The target was a DUF4031 domain-containing protein, possibly represented here by a single domain. Its binding site was mostly helical and combined nonpolar side chains, including a methionine and a tryptophan, with several glutamates.

Target sequence: MILVDEPLWPGRGVLWSHLVSDVSFEELHVFAEMLGSPRRAFDRDHYDIPEYRFSSALWLGATLLPSRDLAARLRTAGLRRPKHLAPKRVPPARR

Starting minibinder, 68 residues: NREREIIKEFMKNDKKLKKKLPRELKRAEAAASSSSSSSAAARAELASVERNHSIFKAFSEKFLRKLQ

Here is the predicted structure of the unmutated complex.
């Protein structure tokens, strides 16, 4: 299943979403190519998706979930690849 | 409208992948049929390319159905 969160992460003048797969990185890479996202947007276990691609991801069949649920789905699938993610991983509202 | 723009971009990317992925599959098939000490690695690469191609076909078919 391809999963996406709300575009809430600021960077380079726009808001960003995370795009993941709870099946395989292969599934994620294929979906990202269909979406038009460049491979350089891939970071260990997710793609960073700018807000202007968010509606396209949903139309192509990505499921909208909270960011913490994306991380939980990756862990359950054995696809979580953290790299010094310890600083400030808590959501603003702690959900 | 916005949906029309999404469909246009999808069709462009779908067309590109319909060209690219069969070329990659053909290359991987040729490499895997070579008799050499690296044939296990070539077969693993073929399996990966086949899986990518299968994944693409499933997504493409699903989305083309949405357009009907």

The binder's first helix lay against target M34, W59 and L60, while its second ran from target E26 past V30 to W59. Each design was compared with the template, meaning the best design so far. All structures and outcomes came from computation, and none was measured in a laboratory.

## Design 1

R2->G/E9->S/S48->N replaced binder residues that respectively hydrogen-bonded to target S55, formed a salt bridge with R53 and grazed E26. The design was predicted to bind far worse. No reliable pose emerged, and the substitutions' effects could not be separated.

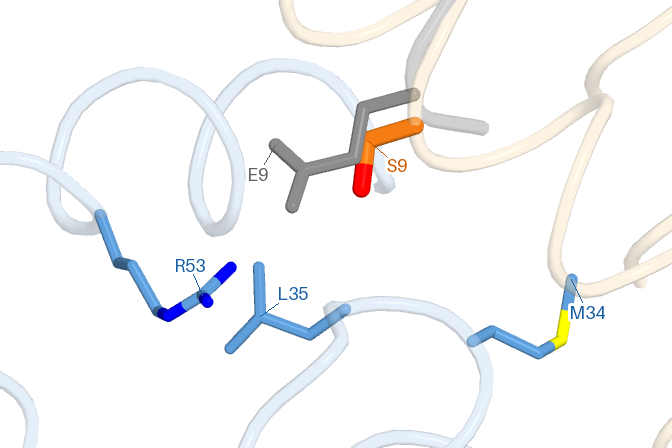
E9->S laid onto the template's pose near target M34, L35 and R53, with the old side chain gray, the new one orange and target residues blue. Dashes in these pictures mark polar contacts in a single prediction; some don't hold up in repeat predictions, and the text doesn't count them.

## Design 2

R51->Y changed a second-helix arginine that lay against target E26 in a salt bridge. The modelled interaction became much weaker, and the binder's placement was uncertain. Neutral tyrosine probably could not replace the charge pairing.

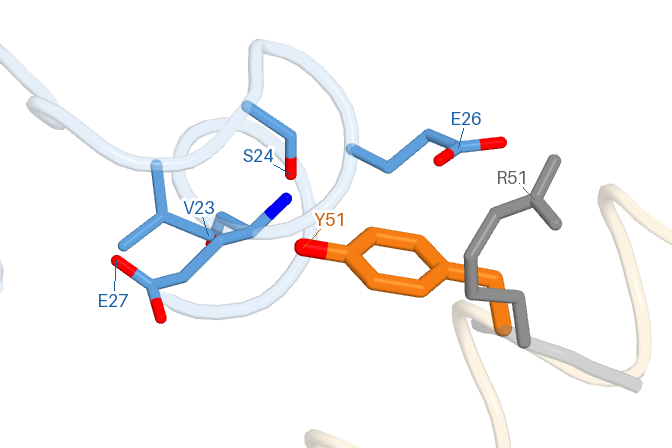
R51->Y laid onto the template's pose near target E26 and E27.

## Design 3

In the first helix, E3->I replaced a glutamate hydrogen-bonded to target W59. This was predicted to impair binding severely and left no dependable pose. An isoleucine side chain cannot accept a hydrogen bond from tryptophan, which may explain the loss.

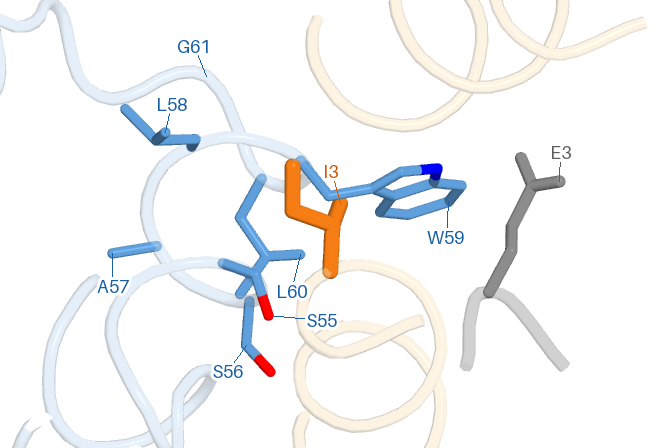
E3->I laid onto the template's pose near target S55, S56 and W59.

## Design 4

S38->G altered a binder loop residue with no lasting target contact. The design was predicted to bind better and became the template. Glycine made no steady contact either, but its flexibility may have helped the loop connect the helices.

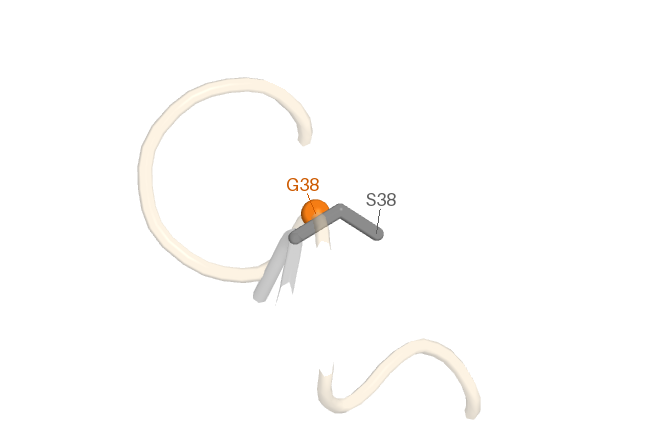
S38->G, with no target residue close enough to show.

## Design 5

R51->L put leucine in place of the arginine paired with target E26. The result was far inferior by the score, with no trustworthy pose. As with tyrosine, nonpolar surface apparently could not stand in for positive charge.

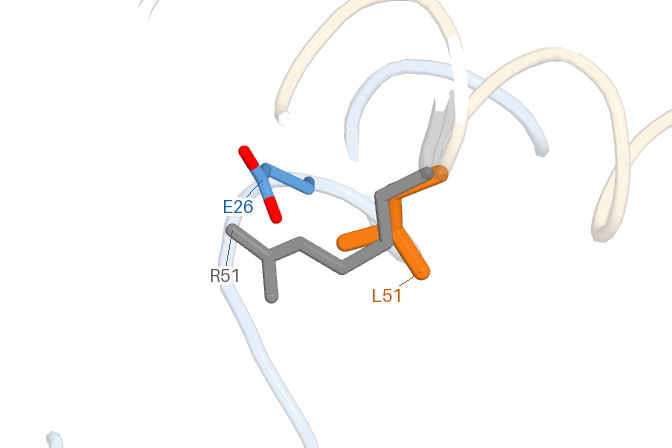
R51->L laid onto the template's pose beside target E26.

## Design 6

F10->H exchanged a first-helix ring that rested on target M34 and L60. Predicted binding was much worse. Histidine hydrogen-bonded to the target's M34 backbone and touched L35, S56 and L60, while binder R2 lost its bond to target S55. Burying a polar ring in this largely nonpolar patch was probably costly.

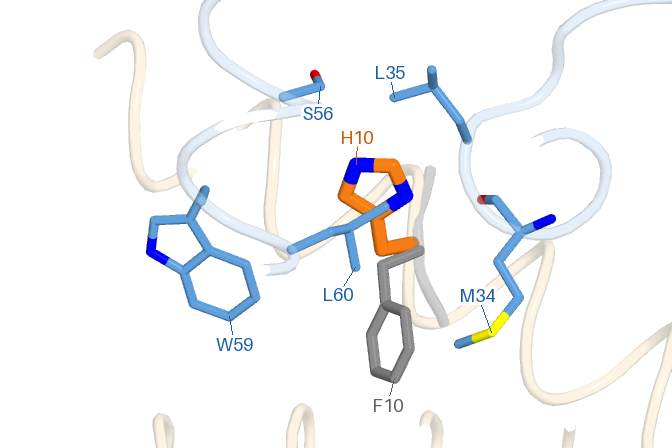
F10->H among target M34, L35, S56 and L60.

## Design 7

I6->R/S48->K/S60->Y replaced an isoleucine nestled against target S55, S56 and W59, and serines that brushed target E26 and M34, respectively. The modelled interaction weakened sharply, and no clear pose remained. Charge at a packing position was a plausible cause, though it was not isolated.

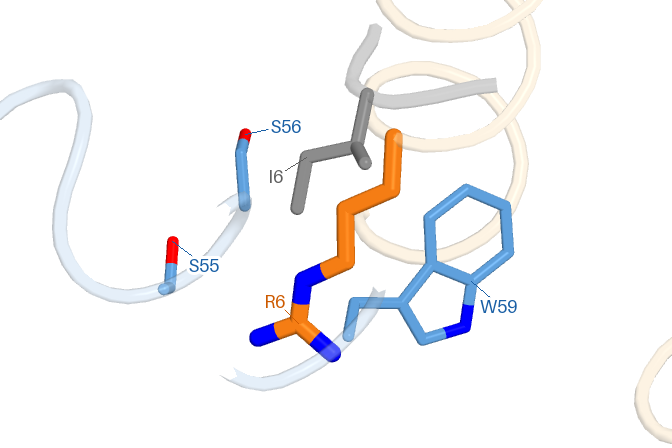
I6->R beside target S55, S56 and W59.

## Design 8

I6->H/E9->Q/F59->N changed the same isoleucine, the glutamate paired with target R53, and a second-helix phenylalanine covering target E27, V30, F31 and M34. Together they were predicted to impair binding greatly. The binder could not be placed reliably, perhaps because both helices had given up nonpolar surface.

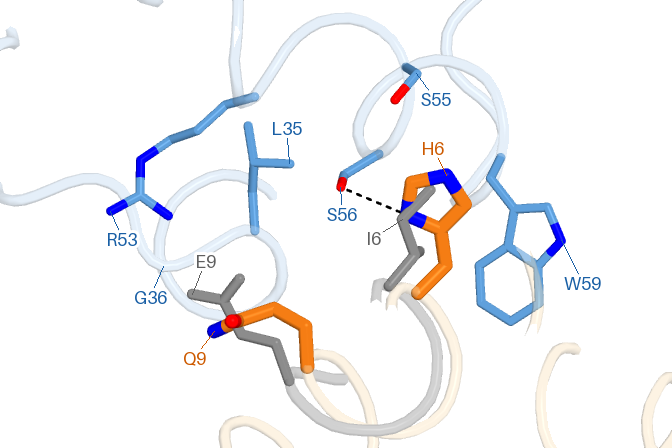
I6->H/E9->Q near target R53, S55, S56 and W59.

## Design 9

S48->M lengthened a second-helix side chain that only skimmed target E26. Predicted binding was essentially unchanged, and the template was kept. Methionine also just skimmed E26, suggesting a tolerant edge position. Binder F59 gained a contact with target I2 without evident benefit.

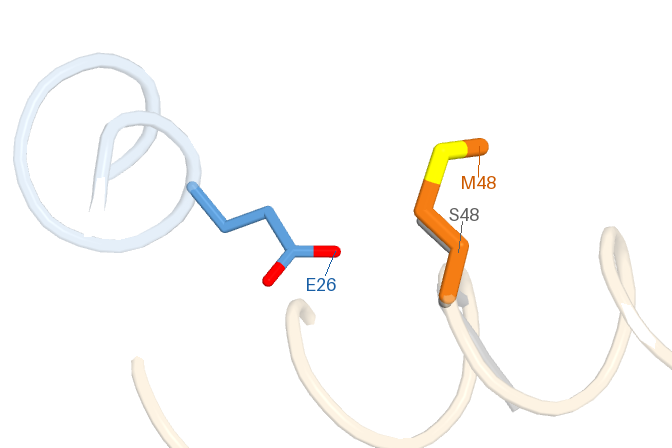
S48->M beside target E26.

## Design 10

I55->E replaced a second-helix isoleucine seated on target E26, E27 and V30. By the score, the design was far inferior. The glutamate still touched V30 and E27, but probably repelled the latter's negative charge. Binder I6, N52 and F59 also lost contacts with target S55, V30 and E27, respectively.

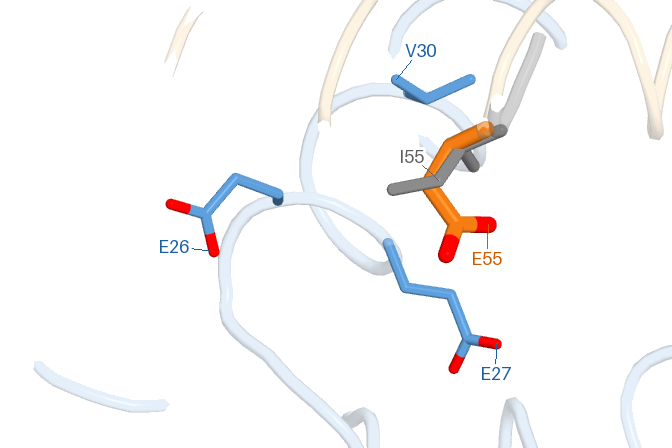
I55->E against target E26, E27 and V30.

## Design 11

N52->A shortened a second-helix residue that leaned on target V30. The modelled interaction grew stronger, and the substitution joined G38 in the template. Alanine hardly reached V30, so the gain may have come from its preference for helices or from removing a polar amide beside a nonpolar residue.

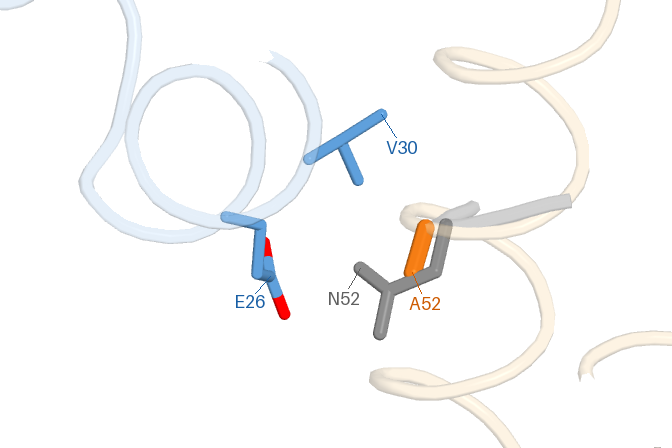
N52->A near target E26 and V30.

## Design 12

E50->L changed a second-helix glutamate that had no persistent target contact. The design was predicted to bind much worse. The binder adopted a different pose, with L50 against target M34. The added nonpolar surface may have encouraged a competing, poorer arrangement.

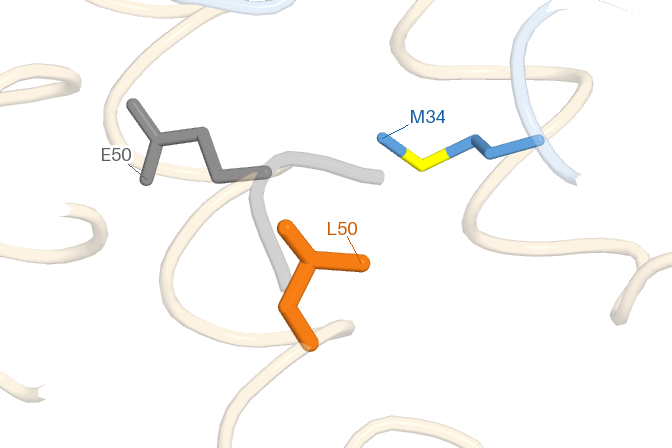
E50->L near target M34, with the old binder laid onto the new pose.

## Design 13

D14->H replaced a first-helix aspartate in glancing contact with target M34. The design was about level with the template by the score and was not adopted. Histidine made no steady contact, suggesting that this position contributed little.

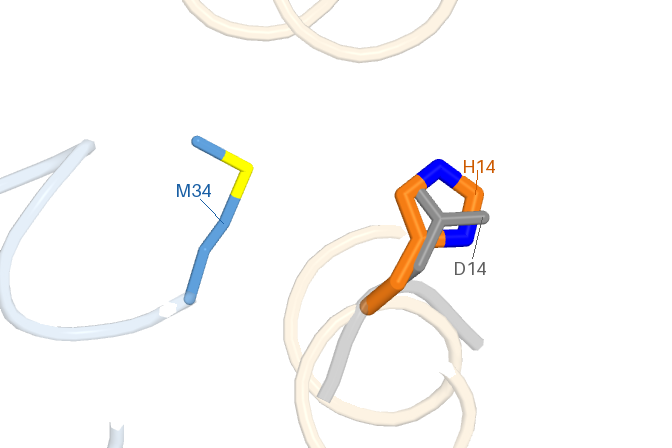
D14->H near target M34.

## Design 14

R2->E/F10->V/K20->R altered the first helix. Binder R2 had hydrogen-bonded to target S55 and the Y52 backbone, F10 had rested on target M34 and L60, and K20 had paired with target E33. The combination was predicted to improve binding and became the template.

Binder E2 kept the S55 bond, V10 the L60 contact and R20 the E33 salt bridge. Binder F56 gained target V30, while E9 lost its salt bridge to target R53 and K66 its bond to the target's W59 backbone. Smaller valine may have let the helices settle differently, but no single substitution could be credited.

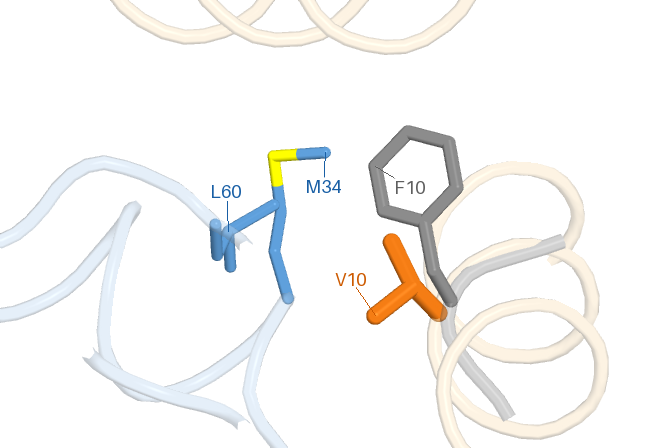
F10->V beside target M34 and L60.

## Design 15

V10->M/N13->M/I55->L replaced the valine on target L60, an asparagine bonded to the target's M34 backbone, and the isoleucine on target E26, E27 and V30. The modelled interaction became far weaker. Binder M10 reached target L35, W59 and L60, but M13 made only faint contacts and L55 retained only target E27. Binder E2 and E3 also lost their hydrogen bonds, suggesting that the new shapes together disturbed the fit.

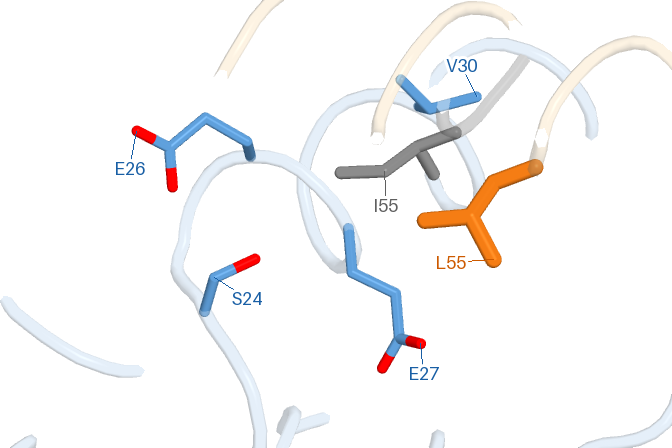
I55->L near target E26, E27 and V30.

## Design 16

S48->R replaced a serine that, in this template, hydrogen-bonded to target E26. Predicted binding stayed about the same, so serine was retained. Arginine only grazed E26, and binder E9 regained its salt bridge with target R53. The serine's bond appeared dispensable.

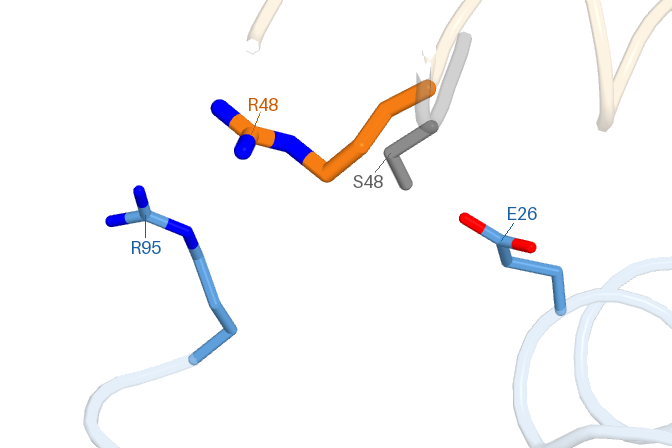
S48->R near target E26 and R95.

## Design 17

E9->I changed a first-helix glutamate that now only brushed target L35, G36 and R53. The modelled interaction was similar in strength, and the template stood. Isoleucine lightly touched target M34 and L35, consistent with a peripheral position.

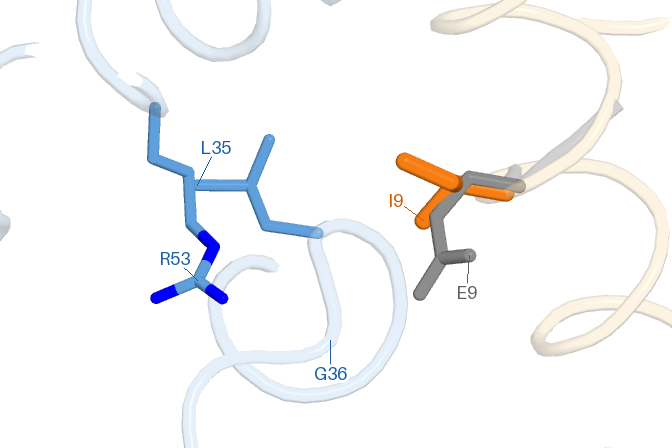
E9->I near target L35, G36 and R53.

## Design 18

I6->L exchanged the isoleucine against target S56 and W59 for its isomer. The design was predicted to bind worse. Leucine kept S56 but lost W59, and binder E2 and E3 lost their hydrogen bonds, although polar contacts formed elsewhere. Isoleucine's branching near the backbone probably fitted this surface better.

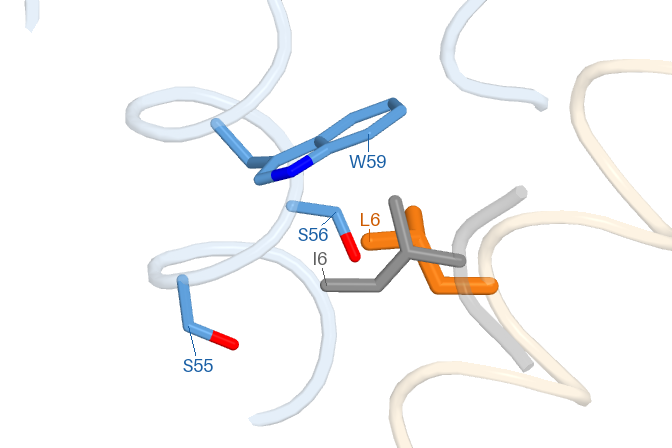
I6->L beside target S55, S56 and W59.

## Design 19

I6->W placed a large ring where isoleucine met target S56 and W59. This proved far inferior by the score. Tryptophan kept both contacts, but binder E3 and I7 no longer lay against target W59, and E2 lost its bond to target S55. The extra bulk probably displaced its neighbors.

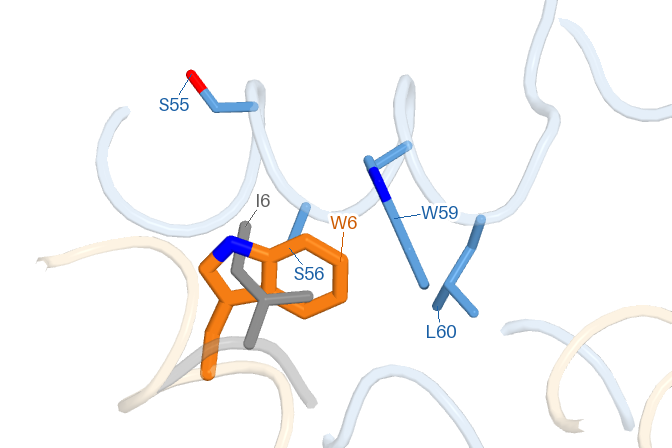
I6->W among target S55, S56, W59 and L60.

## The final design

Design 14 was the best overall, carrying R2->E/F10->V/K20->R/S38->G/N52->A. It was predicted to bind far better than the starting design, with a confidently modelled interface.

Final sequence: NEEREIIKEVMKNDKKLKKRLPRELKRAEAAASSSSSGSAAARAELASVERAHSIFKAFSEKFLRKLQ

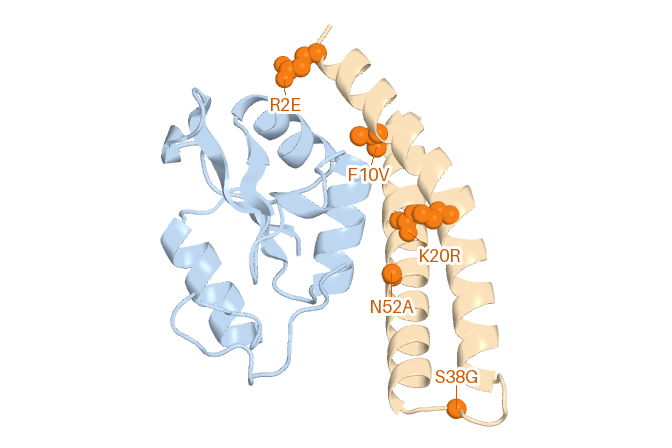
The final complex, with the target pale blue, the binder pale orange and side chains that differ from the start as orange spheres.

The predictions favored a closely fitted nonpolar core. Binder I55, F56 and F59 covered the target's V30 and M34 region, I6, I7, F63, K66 and L67 surrounded target W59, and V10 met target L60. Isoleucine was preferred at position 6, and position 10 accommodated phenylalanine or, with accompanying substitutions, valine.

Around this core, they favored a hydrogen-bond acceptor at binder position 3 for target W59 and a positive charge at 51 for target E26. Binder N13 bonded to the target's M34 backbone and R20 paired with target E33, though neither was tested alone. Glycine at 38 and alanine at 52 helped without adding contacts, while positions 9, 14 and 48 tolerated the single substitutions tried.

The predictions argued against a polar ring at binder position 10, negative charge at 55, extra bulk or altered branching at 6, nonpolar replacement of E3 or R51, and a new hydrophobic patch at 50.